The target is nucleoside 2-deoxyribosyltransferase from Candidatus Pacearchaeota: MKQPWIFKMDEKIFIGQAVTGCDFEKIKKESLEIINLLKEKGYHPYCTLCEADSFQSKTKKEKFKHAFNLIDKNDVFLAIVRNENKSEGMLIEIGYSLAKNKRIILMINKNVKNTYLPEMFDETIQFKDSEDLIDKIKELRLKW

The starting binder is a 112-residue nanobody: EVQLVESGGGLVQAGGSLRLSCVASGITIEDNQMAWYRQPPGNERDWVATIFGRYTLYADSVKGRFTVSRDNAKNTLYLQMNSLEPEDTATYYCWDYENDIWGQGTLVTVSS

Here is the predicted structure of the unmutated complex.
């Protein structure tokens, strides 16, 4: 017989972000707000920008191994693209997620043009600025 | 064996305080995203608080009254609950995001 109480979690979300060319402290603050909003909605986000300082000293190989393990356990990959600069880290995570047939939602600034990422995904949401990104997160609904 | 064990629940009058503990064994929680959830009687679970790295996050319903913290030397997560209200009555659970492991819960009852 299974445990008498099984706490079924709603969608687990891995947040992948291109941070190159961004104000890093602003992006951290924004990410914490996004995490709070998603948790209030009953979702379970994970964001690598907020990881412990001791984890930040690990090798890139160890960090990707950890990220891949989390992506394996997550239901949704939420990609956030704010500018034209490419992020090797996020692209590797997206490639892994595609190979694992994960649901991917691309949130992309409307001014970003030089990318083929929108062609690769069925779910794309455009935003104009940080405030609009937050508004779009508030409206986000991840169905079963 | 990997487990999380909550303790510190009990009966308390409104306005009172309690400190909950979640002791981890078989895993190290220092680098992990850890959270407190609660399930009020007859209701679904609600998020309460999260700690990851140096950051803490709180549900609006507990902000300013509850504090999440951890002691890495004791491999223990805490929830300090102040100014308790009857609406805080629930079974409180700790959760390790990375390992997807829950504790068995500790009951908090706040009487008016």

The site combines a helical face of the target, carrying K28, L32, I35, N36, K39 and E40, with the strand residues K12, H44, P45 and Y46. It extends to the target's C50 to S54 stretch and a helix bearing L70 and K73. The nanobody meets it with all three CDR loops and part of its framework. Residues are numbered sequentially along each chain, not by an antibody scheme. The structures and all effects on binding are computed, not measured.

The first mutant is L57K, in the binder's CDR2, and if tested it should come out far behind the starting design, our initial running best. Binder L57 rests against target I35, whereas the lysine version cannot be placed reliably on the target. A charge is probably unwelcome on this hydrophobic patch.

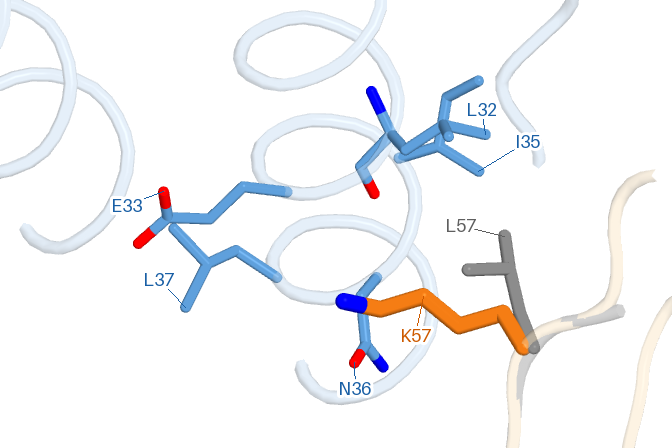
L57K laid onto the earlier design's pose, with the old side chain gray, the new one orange, and target L32, I35 and N36 among the blue residues. Only one of the repeated predictions is pictured each time, with dashes for its possible hydrogen bonds; the description keeps to bonds found in a majority of the models.

Following Y55I+Y58E, both in CDR2, the binder is predicted to bind far less tightly. Isoleucine keeps the packing of binder Y55 against target L32 and C50, but loses its hydrogen bond and packing with target K28. Binder position 58 only grazes the target before and after. Losing K28 is a plausible cost, though the two substitutions cannot be separated here.

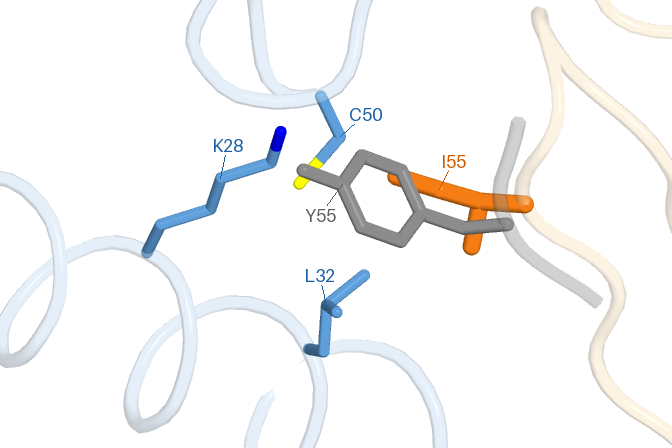
Y55I beside target K28, L32 and C50.

Computed scoring of F52W+Y97E places it below the running best. In CDR2, tryptophan adds target L32 to the phenylalanine's contacts with I35 and C50. In CDR3, glutamate forms a salt bridge with target K39 and still touches Y46, but gives up the tyrosine's contacts with target K12, H44, P45, L70 and N74. An ion pair seems poor compensation for a well-surrounded ring, although F52W may contribute.

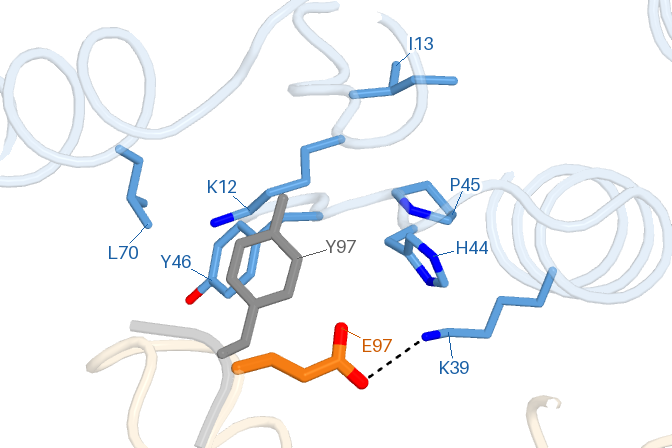
Y97E among target K12, K39, H44, P45, Y46 and L70.

Checked in silico, D31T in CDR1 looks like an upgrade. The aspartate's hydrogen bond to target S54 gives way to threonine packing against target A52. A small, neutral side chain with a methyl group may suit this loop alanine better than a carboxylate, which is costly to strip of water. D31T is carried forward into the running best.

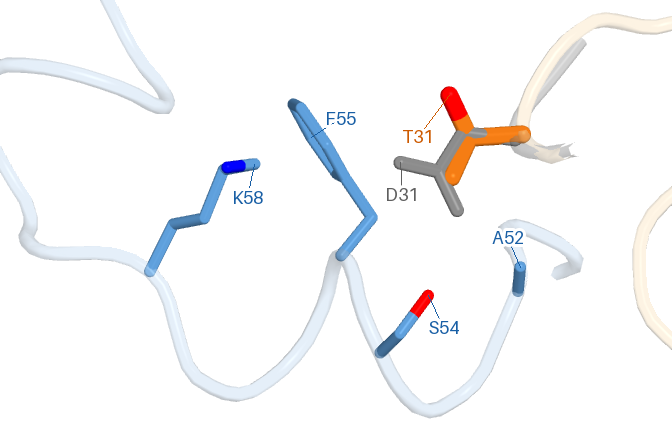
D31T near target A52, S54, F55 and K58.

Binding-wise, the G53L mutant is predicted to be severely impaired. This CDR2 glycine skims target C50, E51 and A52, and with leucine no dependable binding arrangement emerges. Light contact need not mean spare room: leucine may crowd the target loop, or disfavor a backbone shape that glycine adopts easily.

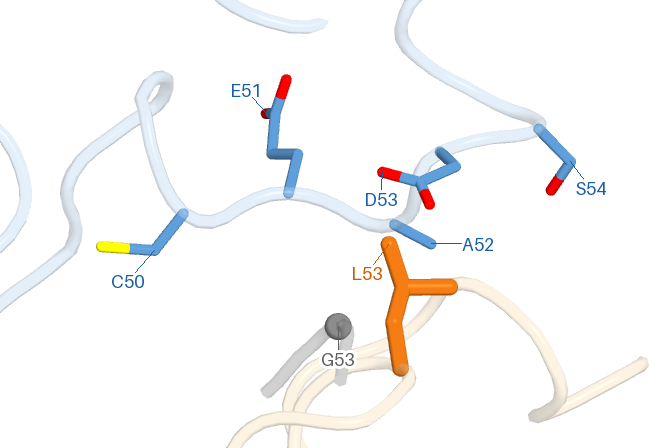
G53L laid onto the earlier design's pose, beside target C50 through S54.

If L57N is tested, it should finish far behind the running best. There, binder L57 lies against target L32 and I35, while the mutant's placement is uncertain. Asparagine is uncharged and close to leucine in size, so together with L57K this suggests that the patch needs a nonpolar partner.

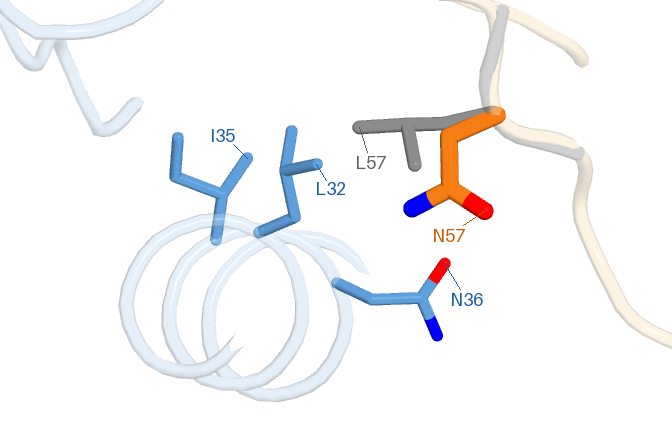
L57N laid onto the earlier design's pose, facing target L32, I35 and N36.

Following Y97L, the binder is expected to hold the target much less tightly. Binder Y97 nestles among target K12, H44, P45, Y46 and L70, with hydrogen bonds that include the H44 backbone and N74. The leucine mutant yields no trustworthy complex. Hydrophobicity alone appears insufficient, since leucine offers neither the broad ring nor the hydroxyl.

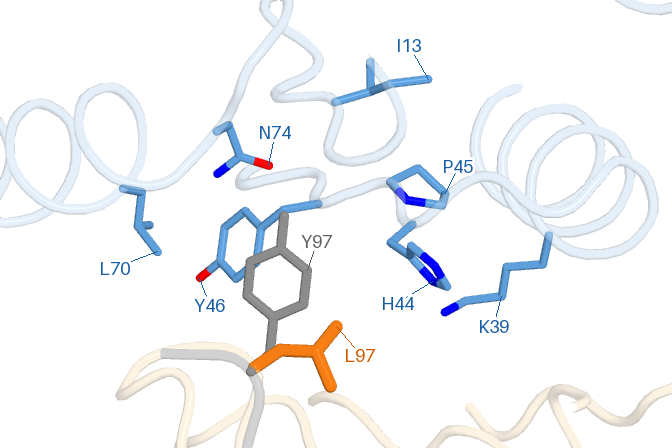
Y97L among target H44, P45, Y46, L70 and N74.

The prediction for T50I+L57V places it far below the running best. In CDR2, isoleucine removes the hydroxyl with which binder T50 can hydrogen-bond to target K39, and valine shortens the reach toward target L32 and I35. Either could matter, but without a settled pose, neither can be singled out.

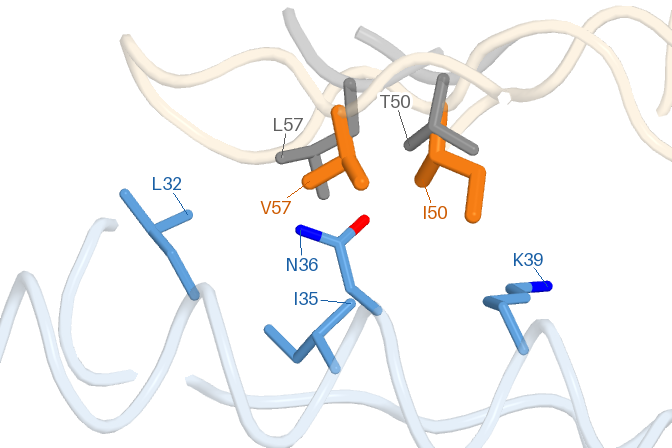
T50I+L57V beside target L32, I35, N36 and K39.

Examined in silico, T31G+D100N looks like a major downgrade. Glycine loses most of the packing of binder T31 against target A52, while position 100 in CDR3 only brushes target K12 as either residue. Lost packing and a floppier CDR1 would fit the earlier gain from threonine, though these small contact changes do not fully explain so large a drop.

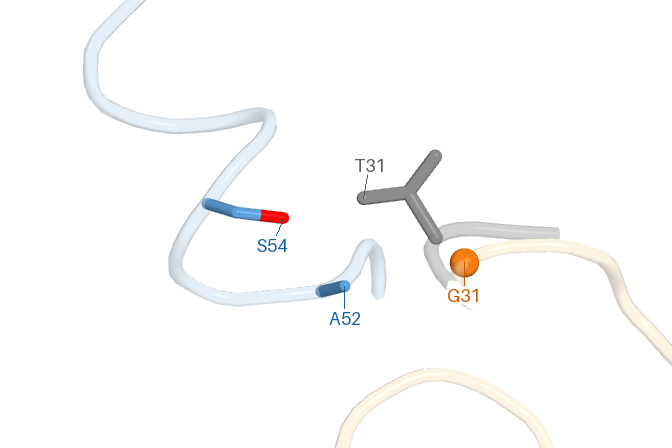
T31G next to target A52 and S54.

In modelled binding, F52L+E98D is badly impaired. In the running best, binder F52 lies across target Y46, C47, C50 and E51, and binder E98 in CDR3 hydrogen-bonds to target Y46 and leans on L70. The mutant has no convincing docked position. Both substitutions look conservative, but each shortens a side chain and may leave its partners out of reach.

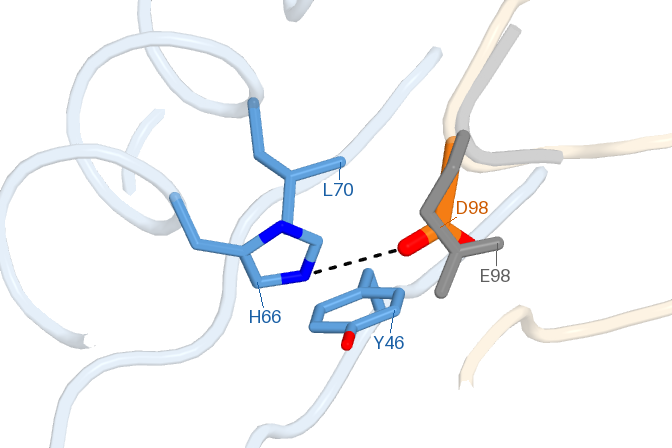
E98D near target Y46, H66 and L70.

If D100R is put to the test, it should trail the running best by a wide margin. Binder D100 hardly touches target K12, yet arginine leaves the whole complex ill defined. A likely reason is that a long, positive side chain fits poorly near the target's K12 and K73.

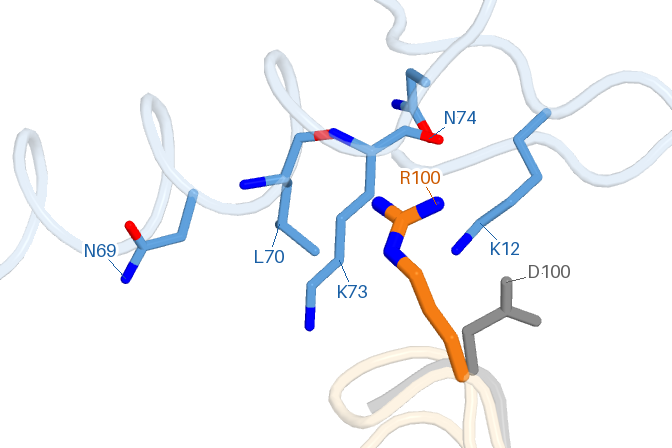
D100R laid onto the earlier design's pose, near target K12, L70, K73 and N74.

Following Y55D+D100S, the binder is predicted to bind more tightly. Binder Y55, which in the running best simply packs against target K28, L32 and C50, becomes an aspartate that forms a salt bridge with K28 and still touches L32. Serine turns the glancing contact with target K12 into a hydrogen bond. Elsewhere, binder G53 gains a backbone-to-backbone hydrogen bond with target C50, and binder W102 meets target I6.

Each substitution gives a target lysine a polar partner, which the earlier Y55I and D100N did not. Their separate contributions are unknown, and both join D31T in the running best.

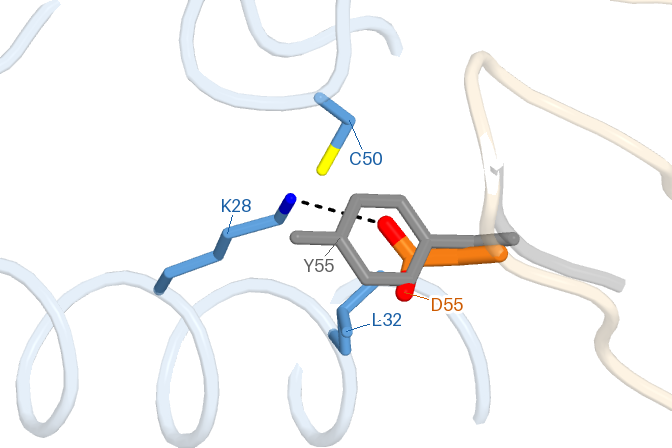
Y55D beside target K28, L32 and C50.

Scoring of Y58F+Y97R puts its predicted binding far below the running best, and no reliable complex is found. Binder Y58 now hydrogen-bonds to target N36 through its backbone, which phenylalanine could also do. Suspicion therefore leans toward Y97R, which replaces the ring with a positive charge beside target K12, though the pair does not isolate it.

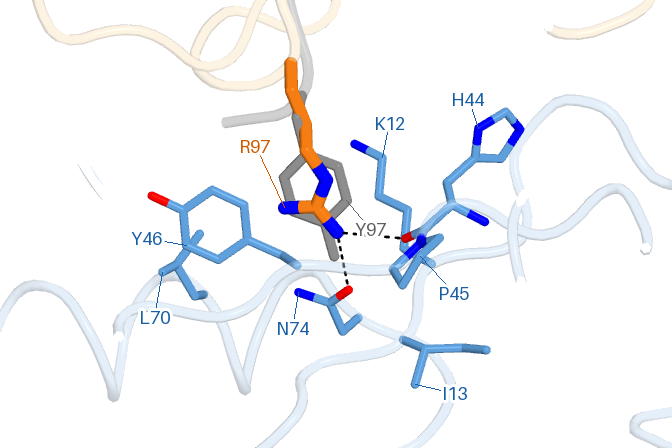
Y97R among target K12, H44, P45, Y46, L70 and N74.

Checked in silico on its own, Y97E looks like a steep downgrade. Glutamate again pairs with target K39, but the tyrosine's packing and hydrogen bonds vanish. Binder Q33 also trades its hydrogen bonds to target K39 and the P45 backbone for contacts with target Y46 and C47. This time the loss belongs to Y97E alone, showing that a substitution can add a salt bridge and still be costly.

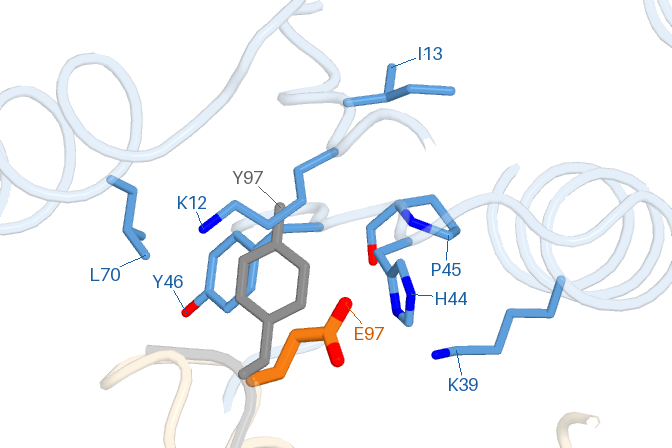
Y97E with target K12, K39, H44, P45, Y46 and L70.

As for binding, R54A+Y58N is expected to be strongly impaired. Alanine removes the salt bridge from binder R54 to target D53, and binder N58 only skims target N36 and E40, without the backbone hydrogen bond. Binder F52 also shifts from target Y46 and C47 toward L32, suggesting that the pair changes how CDR2 sits.

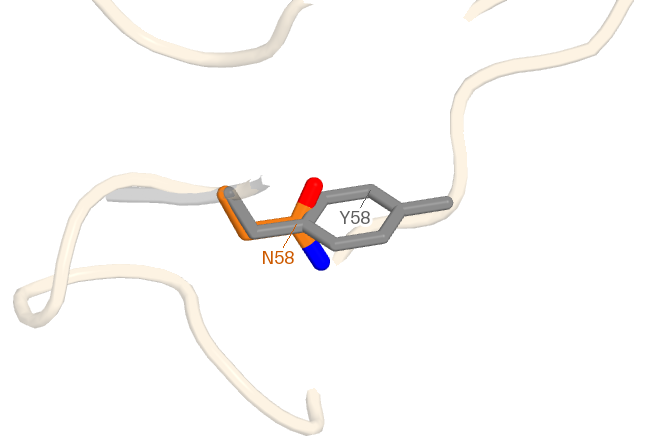
Y58N, with no target residue close enough to be drawn.

The best design overall is D31T+Y55D+D100S, predicted to bind better than the start, with moderate confidence in its modelled interface: EVQLVESGGGLVQAGGSLRLSCVASGITIETNQMAWYRQPPGNERDWVATIFGRDTLYADSVKGRFTVSRDNAKNTLYLQMNSLEPEDTATYYCWDYENSIWGQGTLVTVSS

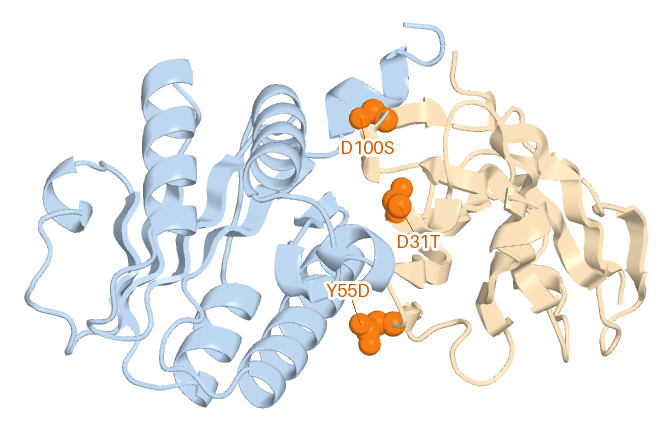
The final complex, with the target pale blue, the binder pale orange and the side chains of D31T+Y55D+D100S as orange spheres.

Against this target, the predictions most clearly favor tyrosine at binder position 97, set among target K12, H44, P45, Y46 and L70, nonpolar leucine at 57 against target I35, and glycine at 53 beside the target's C50 loop. They also support keeping binder T50, F52, R54, Y58 and E98, though that evidence comes only from paired substitutions. Binder Q33, Y37, W47 and W95 contact the target too, but their importance is untested.

Around that core, the predictions favor short side chains matched to their neighbors: threonine at binder position 31 against target A52 and, taken together, aspartate at 55 facing target K28 and serine at 100 facing target K12. On the binder, they disfavor polar or charged residues at 57, bulk at 53, arginine at 100, and trading the tyrosine at 97 for an aliphatic or charged side chain.